# Shaping a nanobody against a bacterial nuclease domain

How does a protein grip a surface that is partly oily and partly charged? At this site, strands bearing aromatic and aliphatic side chains lie beside loops bearing acids and bases. A binder has to cover the nonpolar groups without crowding them, and without stranding a charge away from water or a partner.

The target is a bacterial Phage-Barnase-EndoU-ColicinE5/D-RelE like nuclease 3 domain-containing protein, and the binder is a 122-residue nanobody. All structures and binding effects here are computed predictions, not measurements.

Target sequence: MKMIYSIHHIPIRITDERLYHIISNHPELQNMDDEIEKTLTDPDLIQEGDFGELLAIRLYPKTPITENKYLVVVYKETKQDGFIITAYYTSMFSKRRKVIWKR

Starting nanobody: QVQLVESGGGSAQPGGSLRLSCAVSGSIYDAVAVGWFRQAPGKQRELVARIWVGFDDTNYADSVKGRFTISRDNGWNTVYLQSNSLKPEDSAVYYCNVGSIDGGSGESYKYWGQGTQVTVSS

Folding the sequences together gives this model.
């Protein structure tokens, strides 16, 4: 298990089970631990999700898929701690969600 | 695609208990949360309890903390709401909900059951 502090200085749990789940759903994220961590600690923006989760979003010029993809890291944050739910690359993130933080 | 069927509703006396069940069919592969919501006549649907997929972390409405417990079986085939110390104010239709995020598009999807009535006599 690894803990990475969010931009709100909250420790976010990243378990080996969760990483395997993410990679099983998104094989392109194999060996992308550093990018997941960087997106949590240094996002371009954070959106509020529909169920109380947060979406940390960062643009990457190079990815395993194509150039210029966003990495979205989905996590739950409380006042004391949090955990990663999933992550994925996308060419475009939803514009309908509330932005709660922006670089 | 996810389908949800609630059961276990019915009548109770104040201080009584009911255990609601939500049978989940289909895949929760993209699911982020499973929850129970309720709606009384003339009121908006409100969150009662939520459990986060993969971590079993939970959230409760303040009005039910200490009285209601959300849980699930090992396979996520059934999600439960144990509703103890029932009050007349708990009377409502209770709905099971799955929230999902499509990995490719990032779009949210909400799946709802048909609801089960809980009636607590005054």
């Amino acid at each position: 298990m690894k803990m990475i502090y969010s931009i709100h200085h909250i420790p976010i749990r990243i378990t080996d089970e969760r990483l395997y789940h993410i990679i099983s759903n998104h094989p392109e994220l194999q060996n992308m631990d550093d990018e997941i961590e960087k997106t949590l600690t240094d996002p371009d923006l954070i959106q509020e999700g529909d169920f109380g989760e947060l979406l940390a979003i960062r643009l990457y010029p190079k990815t395993p898929i194509t150039e210029n993809k966003y990495l979205v890291v989905v996590y739950k944050e409380t006042k004391q701690d949090g955990f990663i739910i999933t992550a994925y690359y996308t060419s475009m993130f939803s514009k309908r969600r509330k932005v709660i933080w922006k670089r | 695609q996810v389908q949800l069927v609630e059961s276990g509703g019915g009548s109770a006396q104040p201080g009584g208990s009911l255990r609601l069940s939500c049978a989940v069919s289909g895949s929760i592969y993209d699911a982020v949360a499973v929850g129970w919501f309720r709606q009384a006549p003339g009121k908006q649907r409100e969150l009662v309890a939520r459990i986060w997929v993969g971590f079993d972390d939970t959230n409760y409405a303040d009005s039910v903390k200490g009285r209601f417990t959300i849980s699930r079986d090992n396979g996520w085939n059934t999600v439960y709401l144990q509703s103890n110390s029932l009050k007349p104010e708990d009377s409502a239709v209770y709905y099971c909900n799955v929230g999902s995020i499509d990995g490719g598009s990032g779009e949210s999807y909400k799946y709802w059951g048909q609801g089960t009535q809980v009636t607590v006599s005054s």

Numbering runs sequentially along each chain, with no antibody scheme, and mutations always belong to the binder. At the start, binder W52 and F55 in CDR2 lie against a largely nonpolar surface that includes target F83. In CDR3, binder S108 hydrogen-bonds to target D50 and R97, and all three CDRs reach target F51.

(1) If the binder takes on S100->V + G106->T, its engagement with the target will likely be impaired. In the starting CDR3, S100 grazes target F51 and the backbone of G106 hydrogen-bonds to target R97. The variant has no reliable placement, so its contacts are unknown. Both new residues branch at the beta carbon, which may restrict the loop's shape.

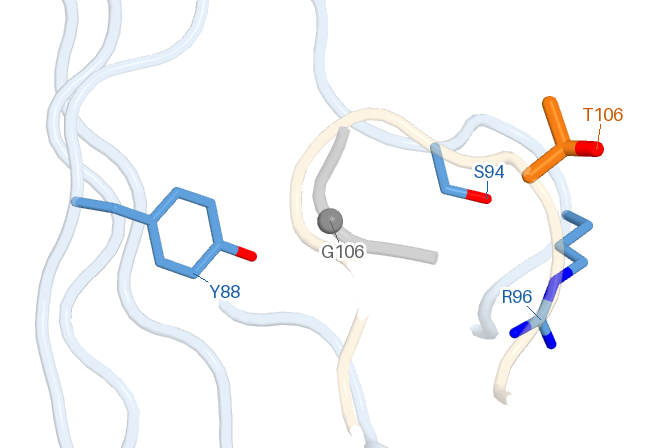
G106->T near target Y88, S94 and R96, overlaid on the earlier pose, with the old side chain gray, the new one orange and target residues blue. In every panel, a dashed line is a polar contact in that particular model; the description keeps to bonds found in a majority of the models.

(2) Upon G99->P + G106->A, the complex is predicted to form far less readily than with the starting design. Again no dependable pose emerges. Binder G99, in CDR3, only brushes target F51, but glycine permits backbone angles that proline and alanine disfavor, and the loop may need that freedom.

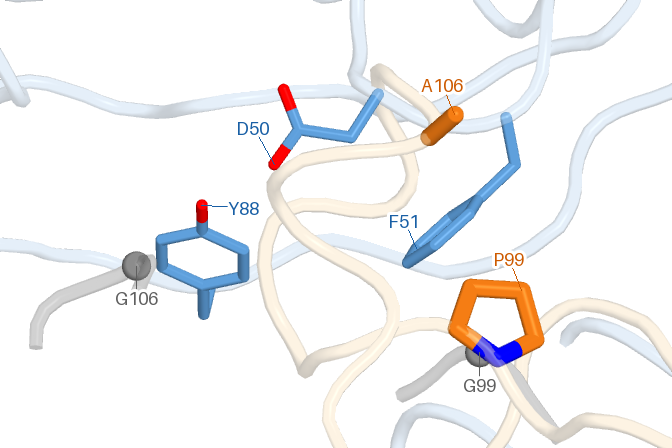
G99->P + G106->A overlaid on the earlier pose, with target D50, F51 and Y88.

(3) If G99->I + S105->G is made, the binder is expected to bind much worse. S105, also in CDR3, has no lasting target contact to lose, and the variant cannot be placed with confidence. Isoleucine may be too bulky beside target F51, though a new glycine could also loosen the loop.

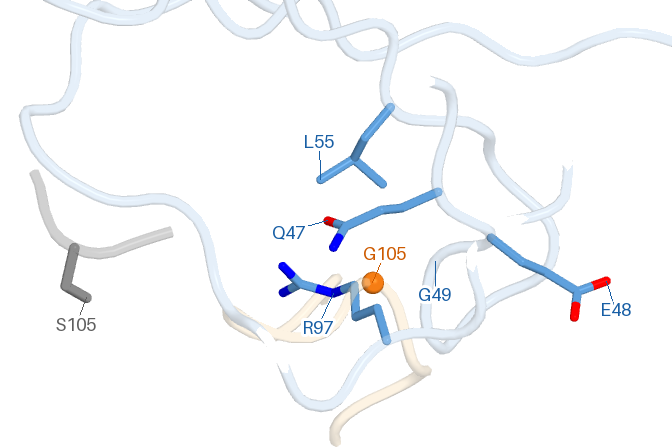
S105->G overlaid on the earlier pose, near target Q47, E48, G49, L55 and R97.

(4) In this binder, D102->G + E107->D reduces predicted binding. Of these CDR3 residues, D102 makes no steady contact and E107 just reaches target R96 and R97. Aspartate keeps the charge on a shorter arm, but the new pose is uncertain and the contacts do not explain the loss. The starting design remains the best design so far.

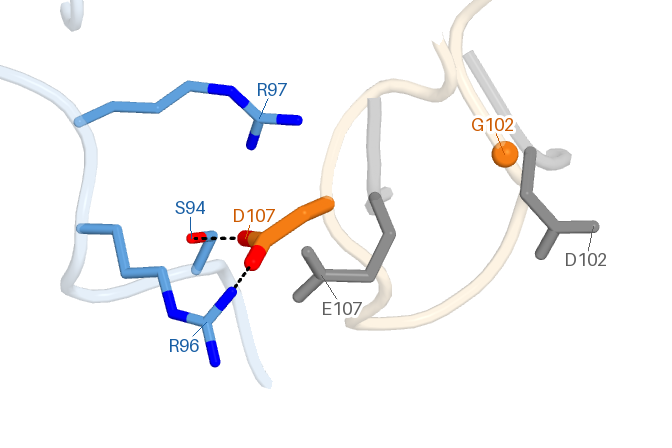
D102->G + E107->D with target S94, R96 and R97.

(5) If the binder takes on W52->F, its engagement will likely be enhanced. This CDR2 tryptophan lies against target F51, G52, E53, K76, F83 and I85. Phenylalanine keeps that seat but gives up target E53 and I85. Binder V32 picks up target E53, while binder D57 loses its salt bridge to target R13. The smaller ring may settle more easily, although the contacts alone do not explain the gain. This becomes the best design so far.

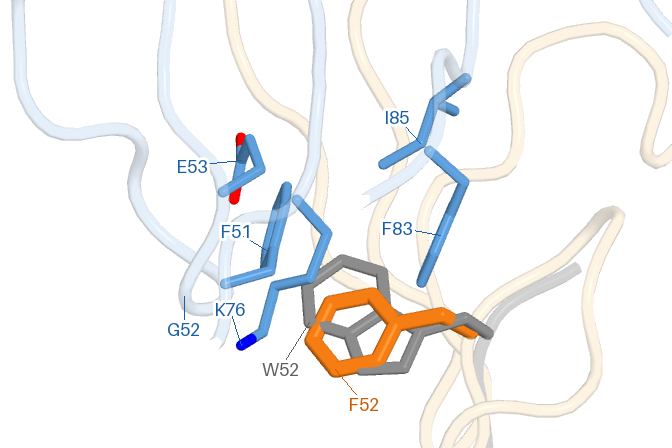
W52->F among target F51, G52, E53, K76, F83 and I85.

(6) Upon A33->V + I101->L, the modelled complex forms more readily. In CDR1, valine reaches target F51, which alanine did not. In CDR3, leucine retains isoleucine's contacts with target V74 and Y88 and adds target L55. Binder D30 also gains hydrogen bonds to target H26 and T86, while some contacts elsewhere lapse. Fuller coverage of nonpolar surface is a plausible cause, and both mutations are carried forward.

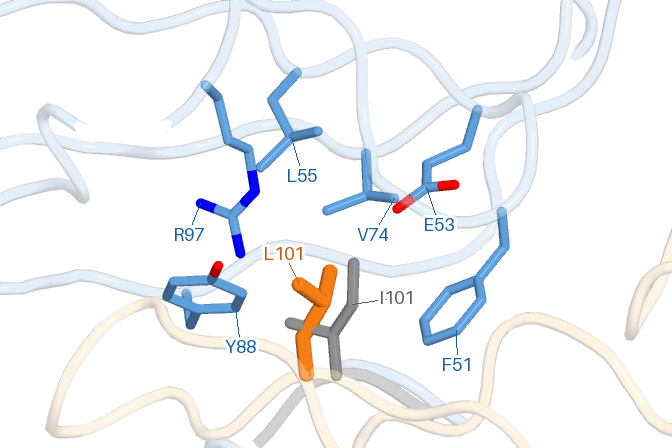
I101->L with target F51, L55, V74 and Y88.

(7) If R50->Q + S108->F is made, the binder is predicted to bind far worse, with no trustworthy pose. Binder R50, in CDR2, by now only skims target F51. S108, however, hydrogen-bonds to target D50 and R97. A phenyl ring cannot supply those bonds and needs much more room, making it the likelier, though unproven, cause.

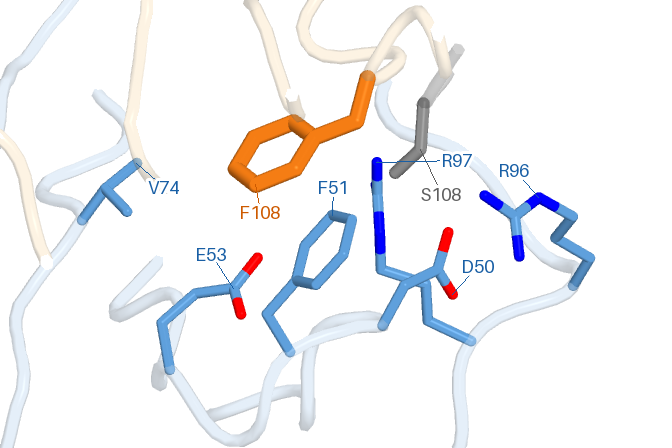
S108->F near target D50, F51, R96 and R97.

(8) In this binder, F52->Q + K110->Y sharply reduces predicted binding, and the placement becomes uncertain. Beforehand, binder F52 rests on target F51, G52 and K76, and K110 in CDR3 leans on target F51. Trading a flat ring for a flexible polar amide probably weakens the packing, but the tyrosine may share the blame.

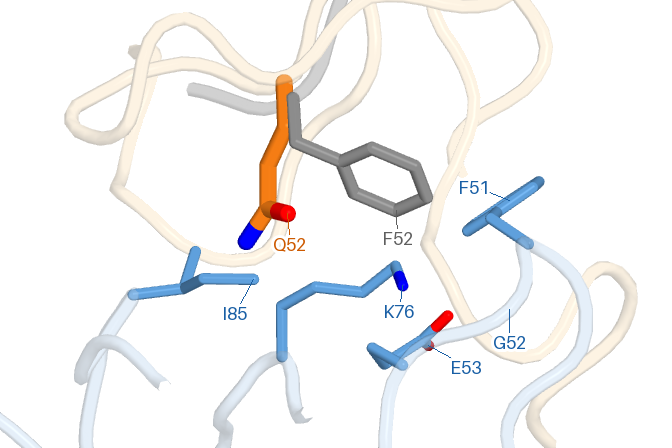
F52->Q overlaid on the earlier pose, with target F51, G52, K76 and I85.

(9) If the binder takes on V33->G + G99->E, its engagement will likely be severely impaired. Removing the valine side chain removes its contact with target F51. The glutamate does pack against that ring, but brings a negative charge close to target D50 and E53. Lost packing and charge repulsion are both reasonable explanations.

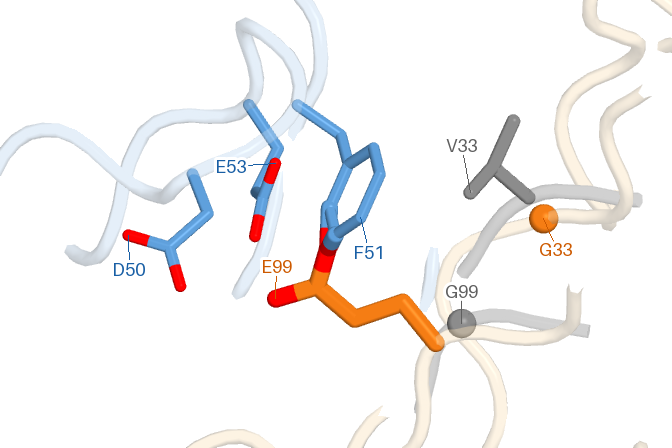
V33->G + G99->E beside target D50, F51 and E53.

(10) Upon A31->V + V32->I + K110->R, the complex is expected to form more readily. In CDR1, residue 31 still only brushes target I85, whereas I32 keeps valine's contacts with target F51 and E53 and extends to target I85. R110 lies on target F51 as lysine did. The longer reach of I32 may outweigh the costs: binder L101 leaves target L55 and V74, and binder R50 approaches the like-charged target K76. All three mutations enter the best design so far.

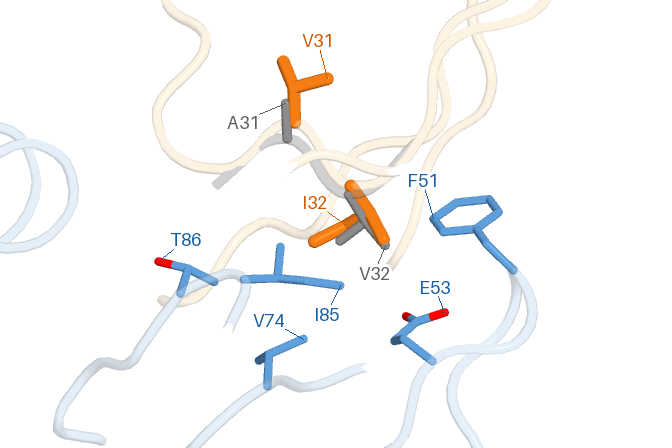
A31->V + V32->I with target F51, E53, I85 and T86.

(11) If S100->H + S108->D + R110->M is made, the binder is predicted to bind worse. It adopts a different pose, in which D108 forms salt bridges with target R96 and R97 and a hydrogen bond with target S94. Serine's bond to target D50 is gone, and none of the three mutated positions still touches target F51. The new salt bridges apparently do not repay what the shift gives up.

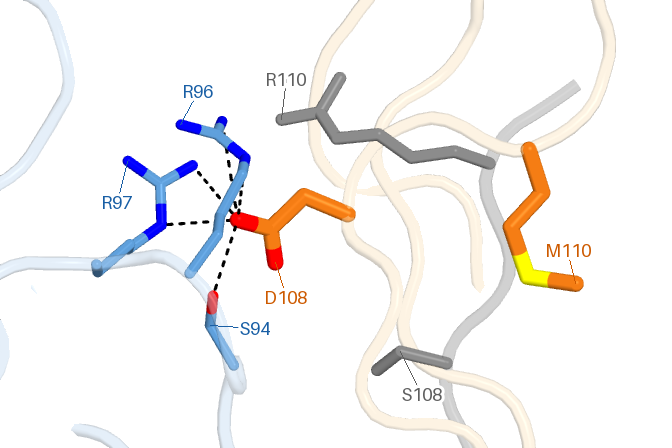
S108->D + R110->M with target S94, R96 and R97, the old binder overlaid on the new pose.

(12) In this binder, D30->S + I32->V + D57->V reduces predicted binding. Serine loses the hydrogen bonds that D30 makes from CDR1 to target H26 and T86, and V32 falls short of target I85. In CDR2, V57 stays on target F83 but cannot keep the salt bridge that D57 now makes with target K76. Each mutation removes something, so the cost cannot be assigned to one.

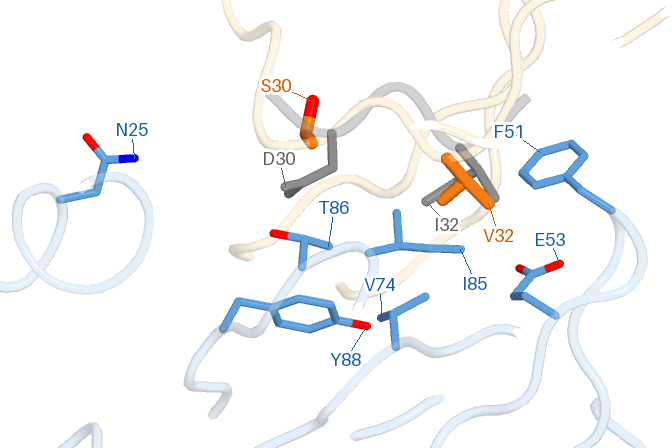
D30->S + I32->V with target F51, E53, I85 and T86.

(13) If the binder takes on F52->T + D57->F, its engagement will likely be greatly impaired. Threonine abandons target F51, G52, K76 and F83 and merely grazes target I85. F57 packs against target K76 and T78 but makes no salt bridge, and binder D30 loses its hydrogen bonds. A ring at 57 seems a poor substitute for one at 52.

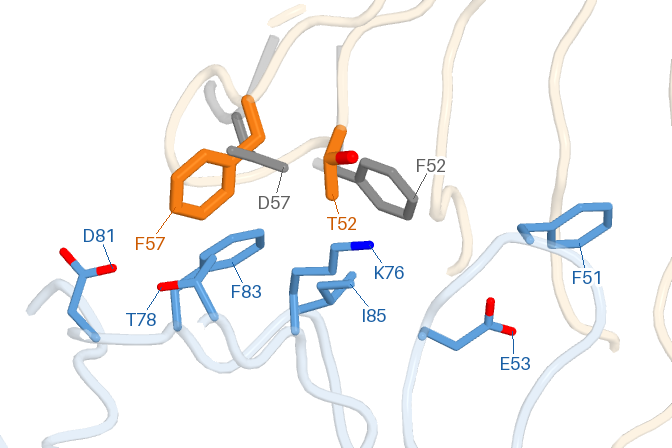
F52->T + D57->F with target F51, K76, T78, F83 and I85.

(14) Upon L101->W + S108->K, the modelled complex forms far less readily and has no well-defined arrangement. Tryptophan may be too large for leucine's place against target Y88. Lysine could in principle pair with target D50, but it replaces a small hydrogen-bonding group with a long, positive one near target R97.

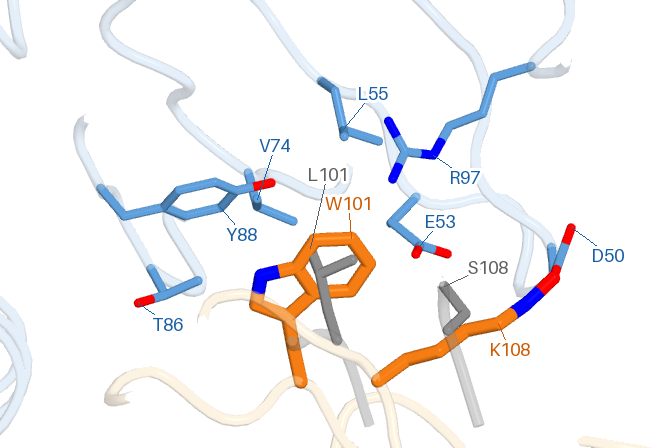
L101->W + S108->K with target D50, V74, Y88 and R97.

(15) If D57->G + S100->G is made, the binder is expected to bind much worse, and no convincing pose is found. The mutations strip away a side chain that meets target K76 and F83, and another that brushes target F51. New glycines in both CDR2 and CDR3 may also make the loops costlier to hold in a binding shape.

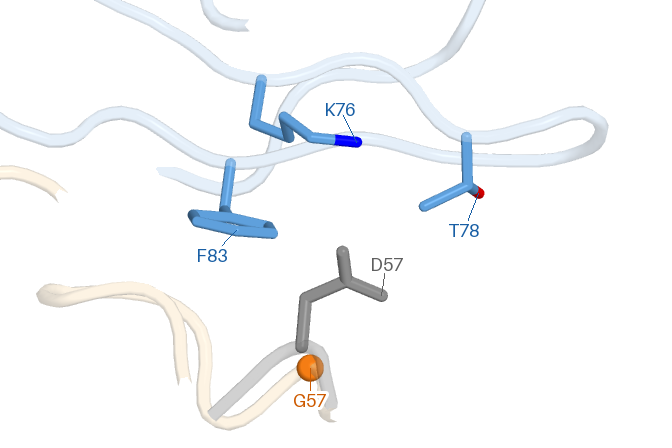
D57->G overlaid on the earlier pose, near target K76, T78 and F83.

(16) In this binder, G54->A + D57->N strongly reduces predicted binding. Alanine turns a glancing CDR2 contact into packing against target F83 and I85. Neutral asparagine loses the salt bridge to target K76 and the contact with target F83, and binder D30 parts from target H26. The added methyl may displace the loop, but its effect cannot be separated from the lost charge.

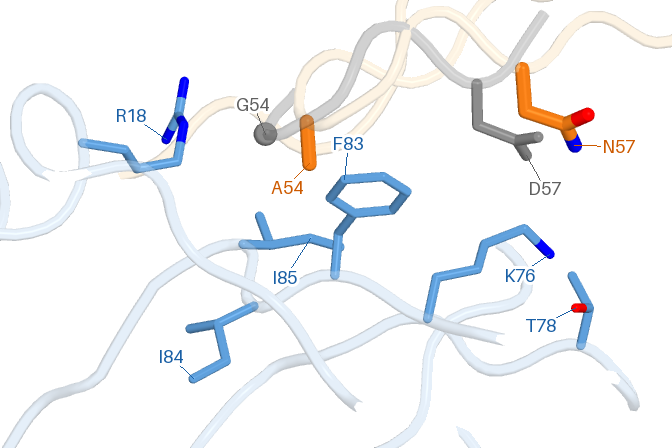
G54->A + D57->N with target K76, F83, I84 and I85.

(17) If the binder takes on D30->H + F52->W, its engagement will likely be enhanced. Histidine lets go of target H26, keeps a hydrogen bond to target T86 and lays its ring against target Y88. Tryptophan retains phenylalanine's contacts and adds target I85. The backbone of binder G103 bonds to target T90, and binder R50 moves away from target K76, although binder D57 loses its salt bridge there. Phenylalanine was favored in variant 5, so either the surroundings now suit tryptophan or histidine supplies the gain. Both mutations are kept.

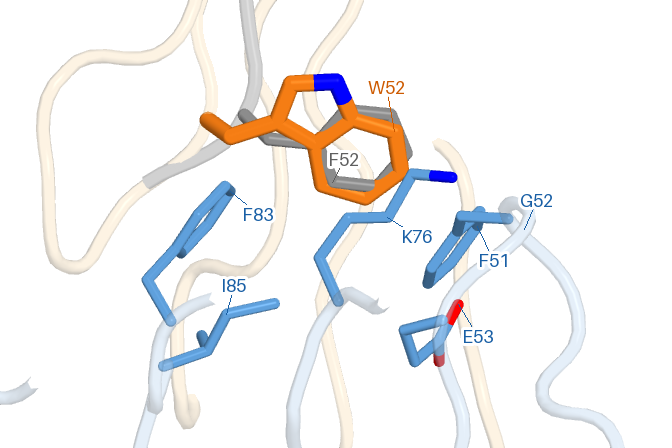
F52->W among target F51, G52, K76, F83 and I85.

(18) Upon V33->F + G54->L, the complex is predicted to form far less readily. F33 meets target F51 as valine did, and L54 presses on target R18, I84 and I85, which glycine hardly touched. Yet their neighbors lose ground: binder I32 leaves target E53, binder W52 leaves target G52, and binder V53 leaves target I85. The extra bulk probably props the surfaces apart.

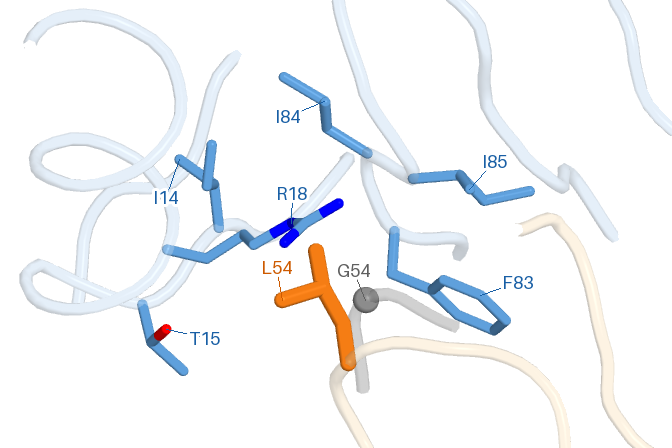
G54->L near target T15, R18, F83, I84 and I85.

The best design overall is variant 17, with a confidently modelled interface and predicted binding far better than at the start. Its net changes are D30->H + A31->V + V32->I + A33->V + I101->L + K110->R.

Final nanobody: QVQLVESGGGSAQPGGSLRLSCAVSGSIYHVIVVGWFRQAPGKQRELVARIWVGFDDTNYADSVKGRFTISRDNGWNTVYLQSNSLKPEDSAVYYCNVGSLDGGSGESYRYWGQGTQVTVSS

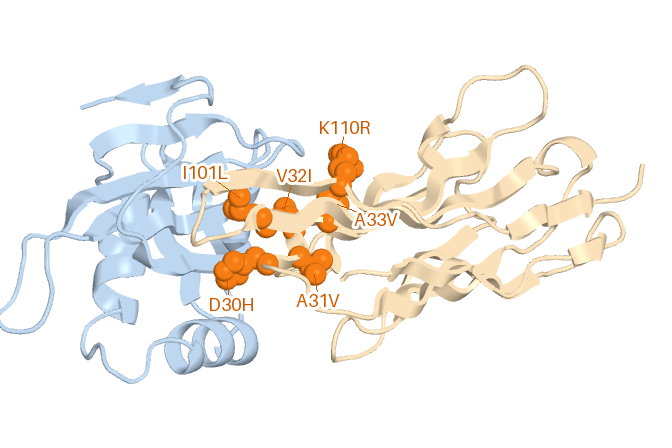
The whole final complex, with the target pale blue, the binder pale orange and side chains that differ from the start as orange spheres.

What does this target want? The predictions favor close nonpolar packing around target F51, F83 and I85. On the binder, that means an aromatic ring at 52, either tryptophan or phenylalanine, with F55 nearby and moderate aliphatic side chains such as I32 and V33. R110 adds cover on target F51, while L101 and H30 meet target Y88.

Around this core, the predictions favor well-placed polar groups: H30 bonding to target T86, a small serine at 108 between target D50 and R97, E107 paired with target R96, and backbone bonds from G103 and G106 to target T90 and R97. Aspartate is worth keeping at 57, although its salt bridges come and go.

They argue against replacing binder glycines 54, 99 and 106, adding glycines, putting a nonaromatic residue at 52, placing large rings at 33, 101 or 108, and bringing an acid close to target D50 and E53. These warnings rest on combined mutations, so each is an inference about its position. Overall, the predictions favor modest adjustments that preserve the neighboring contacts.